Substitutions in a minibinder against an L-shaped tail fiber protein

The target was the L-shaped tail fiber protein of an unclassified Yonginvirus, possibly a single domain of it.

Target sequence: MSILQHSKGATFNYVFDIPDTIGNGFFRKWKATAQIRKANNNLPSGMIAQLQCYWTNESTTKQLVLSHDLTDNWPVGLAEFDVLFESVDGQSMRSSIMPVQIVRGVTQR

Starting binder sequence: SLYLVRRAGFDGELEMQLSAGKGKPTLFLLIKHRKGRTVVELYLREGDKERKIKVIEIREGENSLADAIKEAREYARKNYPEEAKQQ

Folding the sequences together gives this model.
């Protein structure tokens, strides 16, 4: 199993590919939100960031991008994130938890 | 994008709660994608134990995720009416 690595200070980007069997546009009218947190930490202090969520194509809803521009202050160590999908009619779906190893960058500004 | 380093089509699961009875049996769906197959599984959760009670396969061109979720909800309402009332 490979764990996503992220060098703090770089822009964070992660892509969820929606399987073809789900069909184009299933997630239109669903809101996607995502947070990255210190692993196994649901306390407010474990919150690392609210991730920006957007579809590369809003009509097909095939690729969901999770991003965050400013990661200089992210703590080194094991983190995790997931995606919460919420529909206009009150349904919700939650993805599996995805681990991220946050590591130091060497080059400084 | 060249710099989108990780791609995991759900790497296998989405979970969808169907009922929310604290301390009571609850129903939930797992939407799993593995080895090119996508299924909707209906589970009954009682405390720490989970039991799979229905499986609905999604086949491209035959049914959709929305169809499978609707079928699972109808099965739940018919066969587990008390648990399903807590939606």

Every structure and outcome described here was computed, and no affinity was measured.

The first variant, Phe10Tyr/Gly12Val, increased predicted affinity and became the incumbent. Binder Phe10, in a loop, had rested against target Phe16 and Pro19, while Gly12, in the first strand, had no side chain to offer. In the shifted pose, Tyr10 made no lasting contact, but Val12 lay against target Phe16, Pro19 and Ile22, and binder Ile31 and Thr38 also reached Ile22. Valine suits both a strand and a nonpolar patch, making it the likelier contributor, though the substitutions were not separated.

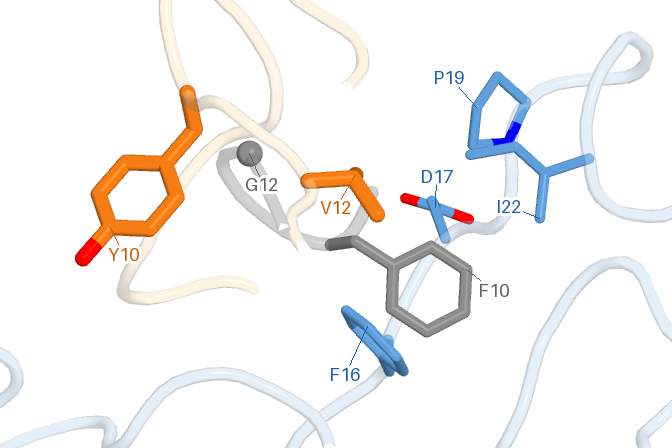
Phe10Tyr/Gly12Val near target Phe16, Asp17, Pro19 and Ile22, with the old binder laid onto the new pose, old side chains gray, new ones orange and target residues blue. Only one of the repeated predictions is pictured each time, with dashes for its possible hydrogen bonds; some don't hold up in repeat predictions, and the text doesn't count them.

Ile31Leu/Leu65Tyr was predicted to be severely damaging and was dropped. Binder Ile31, in the second strand, had touched target Ile22 and Met93, and Leu65, in the helix, had covered target Ile22 and Phe26. The variant could not be placed reliably on the target. Reshaping one side chain and enlarging the other may have spoiled the fit around Ile22.

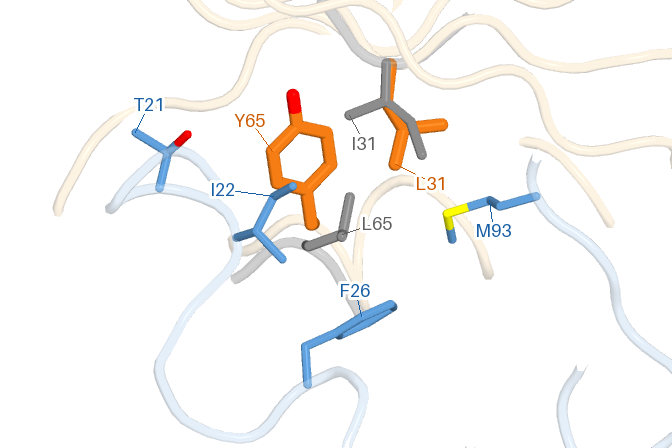
Ile31Leu/Leu65Tyr with target Thr21, Ile22, Phe26 and Met93.

With Val12Ile/Ile58Thr/Glu60Thr, predicted affinity fell sharply, so the incumbent stayed. Binder Ile12 kept target Phe16 and Pro19 but lost Ile22, as did binder Ile31. In a binder loop, Thr58 only grazed target Thr21, where isoleucine had packed, and binder Thr38 lost its packing there too. Removing the negative charge of binder Glu60 near target Asp20 and gaining a hydrogen bond from binder His33 to Thr21 apparently did not compensate for the poorer packing.

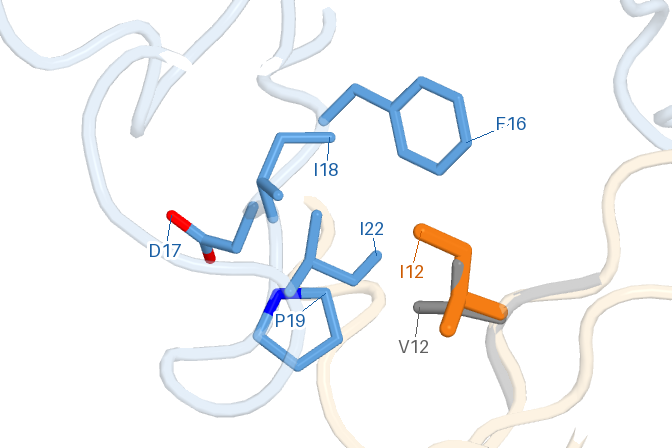
Val12Ile beside target Phe16, Pro19 and Ile22.

Leu14Phe/Ile31Leu/Ile58Pro was inferior by the score and was set aside. Binder Leu14, in the first strand, had sat among target Phe16, Phe27, Phe85, Met93 and Ser95. Phenylalanine kept these and added Ile18, Pro19 and Ile22, but the pose moved. Binder Leu31 lost Ile22, Pro58 lost Thr21, and binder Val12, Met16 and Arg73 parted from target Pro19, Met93 and Gln91, respectively. A larger side chain can touch more while possibly displacing its neighbors. Since Leu31 allowed a defined complex here, Tyr65 became the stronger suspect in the earlier loss of the pose.

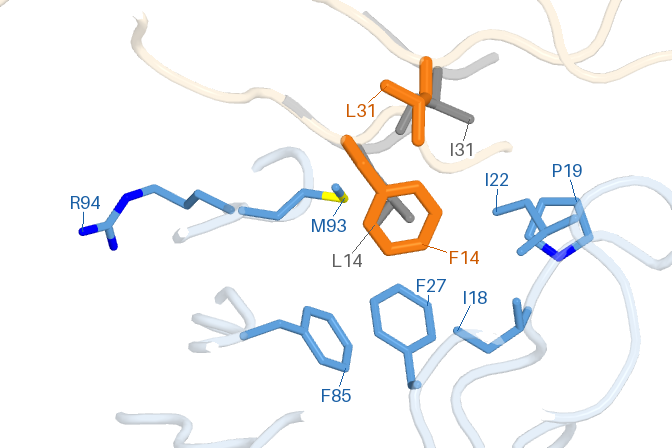
Leu14Phe/Ile31Leu among target Ile18, Pro19, Ile22, Phe27, Phe85 and Met93.

Leu2Ser/Leu14Asp/Leu65Tyr was expected to hurt badly and was rejected. No dependable complex emerged. Binder Leu2, in the N-terminal loop, had made no regular contact, whereas Leu14 and Leu65 had both occupied nonpolar sites. Burying aspartate among target Phe16, Phe85 and Met93 would strip water from a charge, a plausible cost, though Tyr65 could also have been responsible.

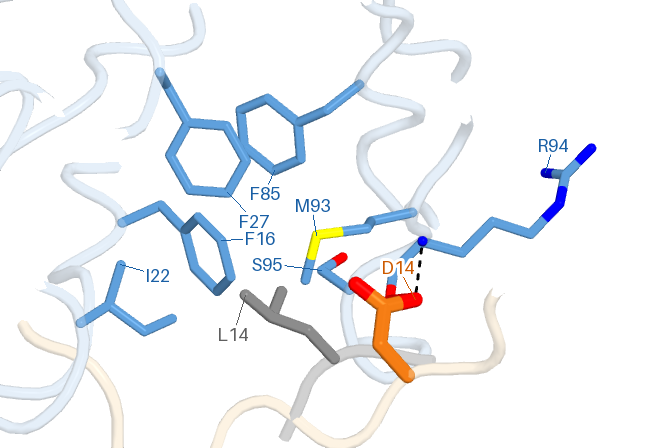
Leu14Asp with target Phe16, Phe27, Phe85 and Met93.

A large decrease in predicted affinity followed Leu2Trp/Ile31Arg, which was discarded. Its position on the target was again uncertain. Because binder Leu2 had been free of the target, the more probable cause was the long, charged arginine replacing Ile31 between the hydrophobic target residues Ile22 and Met93.

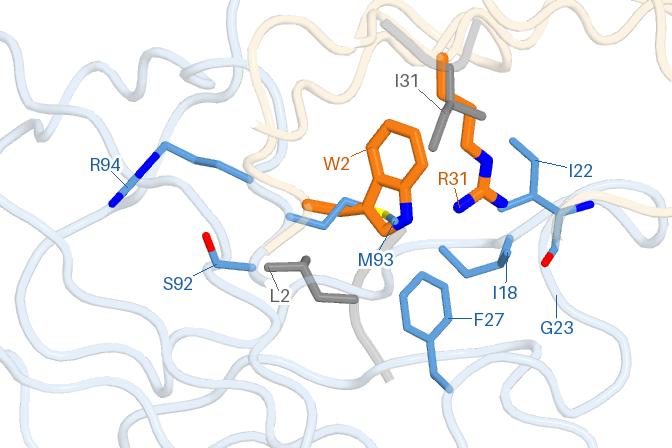
Leu2Trp/Ile31Arg laid onto the earlier design's pose, near target Ile22, Phe27 and Met93.

Val5Ser/Val12Gly was predicted to be damaging and was not kept. Binder Ser5, at a previously unengaged loop position, hydrogen-bonded to target Asn13, and in the altered pose the loop gained backbone bonds to target Asn13 and Val15. Gly12, however, gave up valine's contacts with target Phe16, Pro19 and Ile22 and merely brushed Ser96. Binder Ile31 and Thr38 lost Ile22, and Ile58 lost Thr21. This supported the inference that Val12 helped organize the surrounding packing.

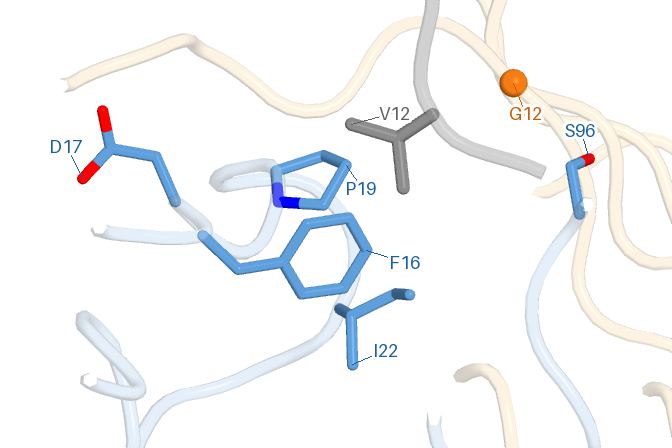
Val12Gly with target Phe16, Pro19, Ile22 and Ser96.

Gln17Pro was predicted to be advantageous and became the new incumbent. This position in the binder's first strand only skimmed target Ser92, before and after. Elsewhere, binder Arg6 settled against target Leu4 and Tyr14. Proline restricts the backbone and may have favored a suitable conformation, but its own contacts did not explain the gain.

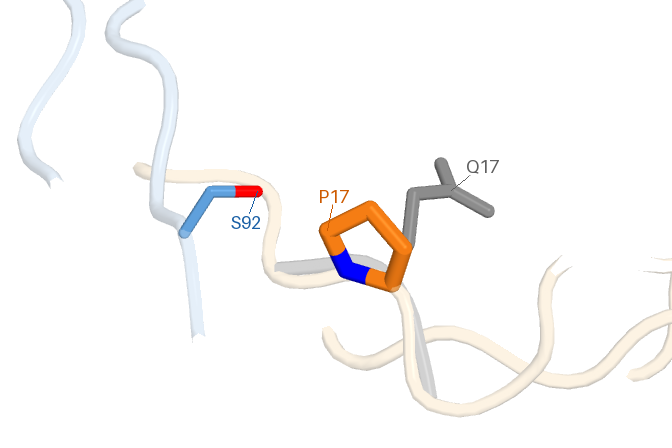
Gln17Pro beside target Ser92.

Arg6Pro/Ala8Asn/Ile53Leu left predicted affinity about the same, and the incumbent was retained. Binder Pro6 lost arginine's contacts with target Leu4 and Tyr14, suggesting that these mattered little. Binder positions 8, in the same loop, and 53, in the fourth strand, had no persistent target partner with either side chain.

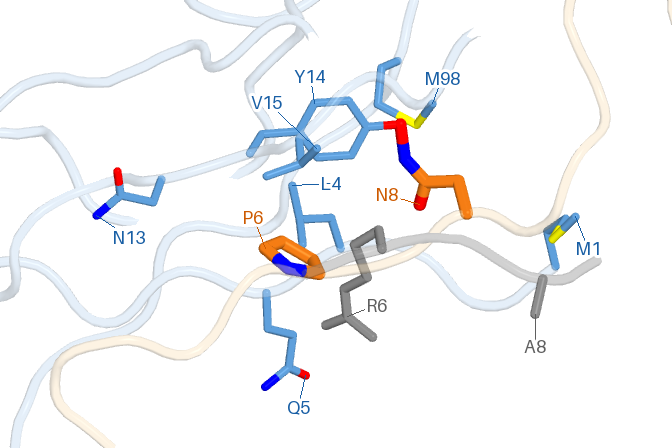
Arg6Pro/Ala8Asn near target Leu4, Asn13, Tyr14 and Val15.

Arg6Pro/Ala8Asn/Arg59Ile was predicted to be tolerated, without displacing the incumbent. This time binder Pro6 held onto target Tyr14 and lost only Leu4, while Asn8 and loop position 59 stayed unengaged. The similar outcome with or without the Tyr14 contact again suggested a permissive site.

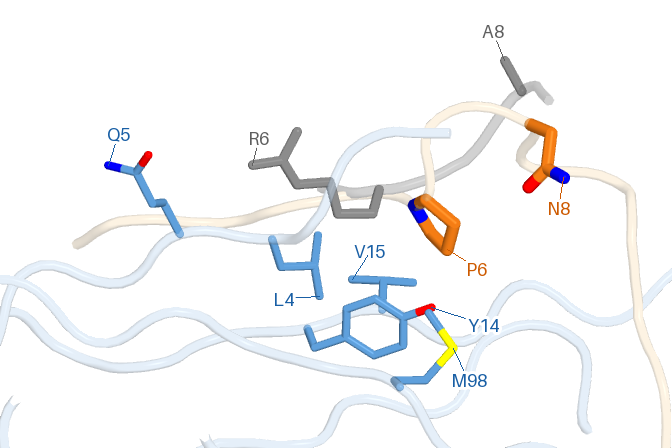
Arg6Pro/Ala8Asn near target Leu4, Tyr14 and Val15.

His33Tyr was essentially level by the score and was not adopted. In the binder's second strand, either ring lay against target Pro19, as aromatic side chains often do with proline. Binder Tyr10 gained packing and a hydrogen bond with target Asp17, and Arg6 lost target Leu4, with no evident net effect.

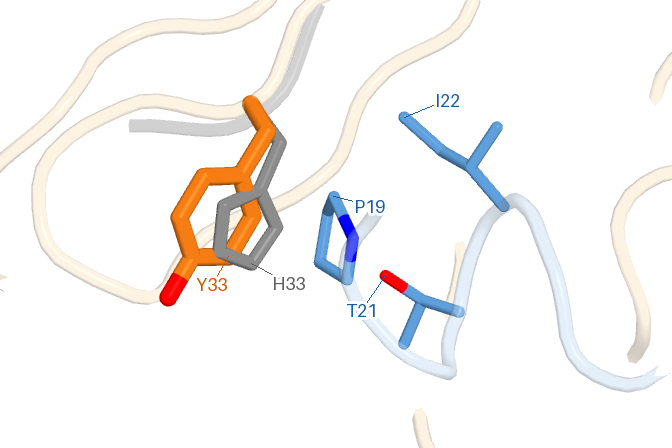
His33Tyr with target Pro19, Thr21 and Ile22.

Ile31Ser decreased predicted affinity steeply and was rejected. The small, polar serine reached neither target Ile22 nor Met93, and binder Ile58 also lost target Thr21. A new backbone bond from binder Arg6 to target Asn13 did not rescue it. As a lone substitution, this was direct evidence for the importance of Ile31, probably as nonpolar bulk spanning Ile22 and Met93.

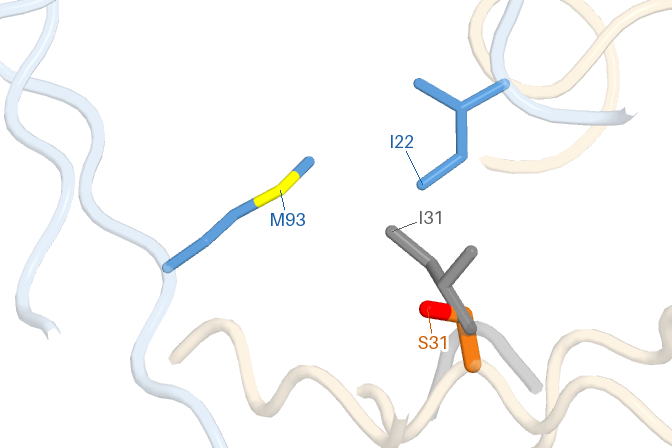
Ile31Ser with target Ile22 and Met93.

Tyr3Val/Leu4Trp/Met16His was expected to hurt, and the incumbent stood. In the binder's N-terminal loop, Val3 touched target Asn13 as tyrosine had, and Trp4, like leucine, made only glancing contact. In the first strand, His16 preserved methionine's packing with target Gln91 and Met93 and added hydrogen bonds to Gln91 and the Ser92 backbone. These contacts did not account for the decline, though flexible, nonpolar methionine may have suited the site better.

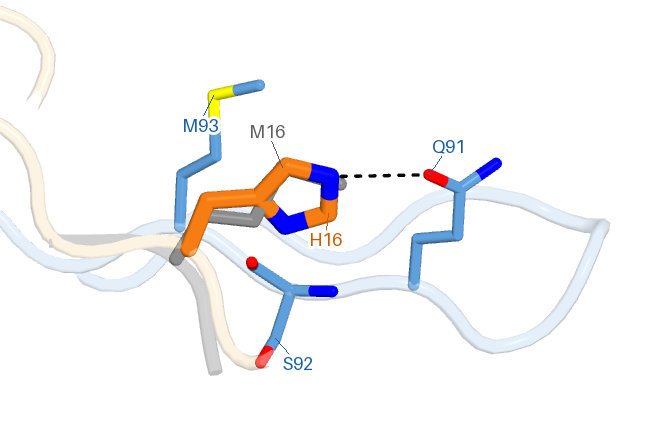
Met16His with target Gln91, Ser92 and Met93.

Arg51Glu made no appreciable difference to predicted affinity and was not carried forward. Neither side chain at this position in the binder's fourth strand engaged the target, which probably explained why a charge reversal passed unnoticed.

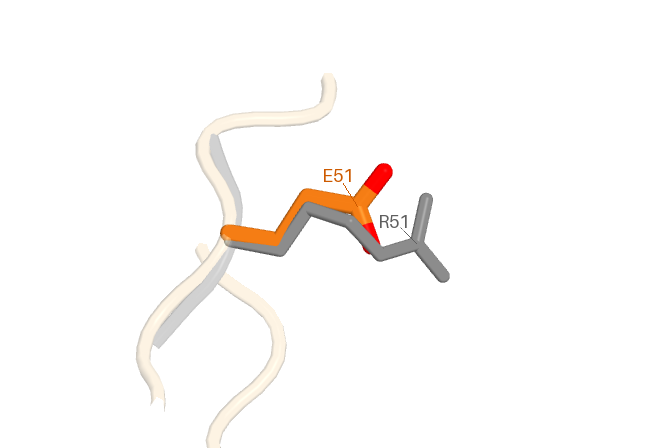
Arg51Glu, with no target residue close enough to be drawn.

Val5Asn/Lys49Arg was predicted to be neutral, leaving the incumbent in place. Binder position 5 traded a faint touch on target Val15 for one on Asp17, and binder Arg6 lost target Tyr14. Position 49, in the binder's fourth strand, stayed off the interface. Only peripheral contacts had changed.

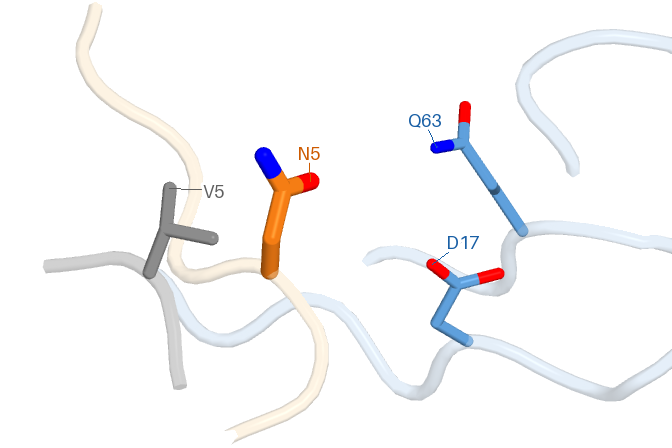
Val5Asn near target Asp17 and Gln63, with the old binder laid onto the new pose.

Leu14Lys/Arg73Glu was far inferior by the score and was dropped. No reliable binding arrangement was found. Lysine brought a charge to the binder position enclosed by target Phe16, Phe85, Met93 and Ser95, and glutamate replaced the helix arginine that had hydrogen-bonded to target Gln91. Either could have mattered, but the result echoed the Asp14 variant and suggested that this pocket disfavored charge of either sign.

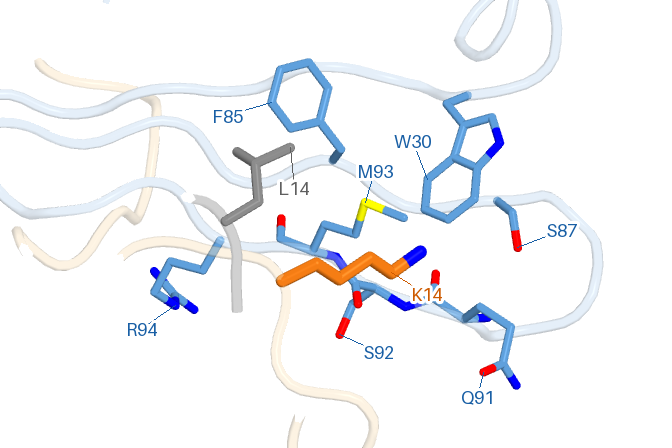
Leu14Lys laid onto the earlier design's pose, near target Phe85, Gln91 and Met93.

Val5Pro/Ala8Asn/Glu15Arg raised predicted affinity and took over as the incumbent. Binder Pro5 lost valine's faint contact with target Val15. Where alanine had been idle, Asn8 paired backbones with target Val15, lay against Phe16 and Asp17, and hydrogen-bonded to the Asp17 backbone. Binder Tyr10 also met Asp17. In the first strand, binder Arg15 kept the backbone bond to target Arg94, an interaction that needs no particular side chain. Asn8 had made no stable contacts in the earlier variants, so its usefulness probably depended on context, perhaps a loop shaped by Pro5.

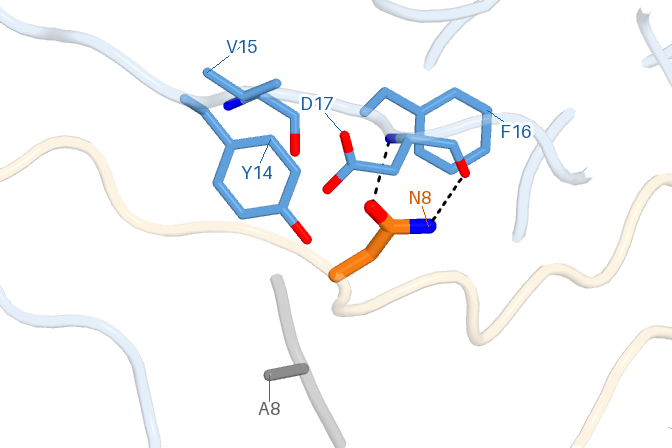
Ala8Asn with target Tyr14, Val15, Phe16 and Asp17, with the old binder laid onto the new pose.

Ser1Tyr lowered predicted affinity and was not kept. Serine at the binder's N-terminus had been unengaged, and tyrosine only brushed target Thr11 and Asn13. Such light contact offered no clear reason for the loss.

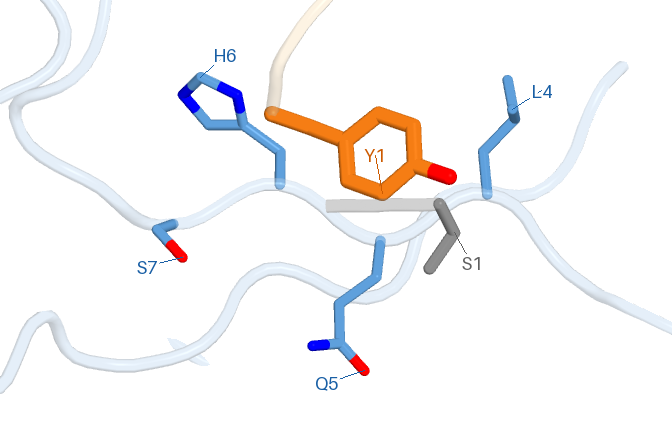
Ser1Tyr near target Leu4, Gln5, His6 and Ser7, with the old binder laid onto the new pose.

The best design overall therefore carried Val5Pro/Ala8Asn/Phe10Tyr/Gly12Val/Glu15Arg/Gln17Pro. It was far superior to the starting binder by the score, and its interface was predicted with confidence.

Final binder sequence: SLYLPRRNGYDVELRMPLSAGKGKPTLFLLIKHRKGRTVVELYLREGDKERKIKVIEIREGENSLADAIKEAREYARKNYPEEAKQQ

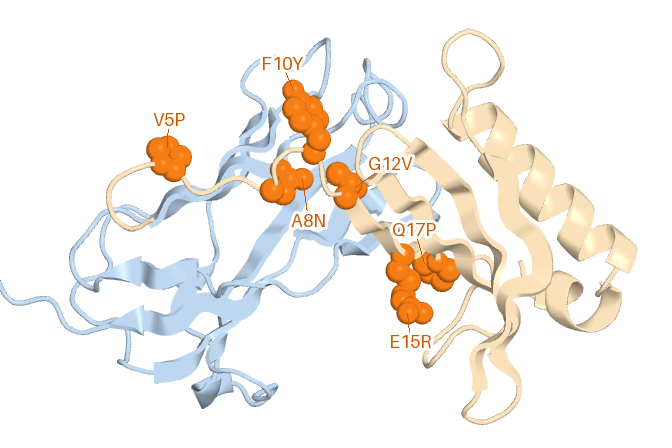
The whole final complex, with the target pale blue, the binder pale orange and side chains that differ from the start as orange spheres.

For this target, the predictions favored closely fitted hydrophobic side chains at the center: binder Val12 against target Phe16, Pro19 and Ile22; Leu14 among Phe16, Phe85, Met93 and Ser95; Ile31 across Ile22 and Met93; and Leu65 on Ile22 and Phe26. Around them, the favored designs kept binder Met16 on target Gln91 and Met93, a ring at position 33 on Pro19, and Thr38 and Ile58 on Thr21.

Backbone hydrogen bonds flanked this packing, from binder Glu13 and Arg15 to target Ser96 and Arg94, and from binder Arg6 and Asn8 to target Val15. Polar contacts at the rim included a salt bridge between binder Arg7 and target Asp17 and a hydrogen bond between binder Arg73 and target Gln91, though neither was tested alone. The predictions also favored proline at binder position 17 and tolerated the changes tried at 49, 51, 53 and 59.

They argued most directly against a small polar residue at binder position 31. From combined substitutions, they also disfavored charge at 14 or 31, glycine at 12, and extra bulk at 12, 14 or 65. Added hydrogen bonds at the edges did not make up for lost central packing in predicted affinity.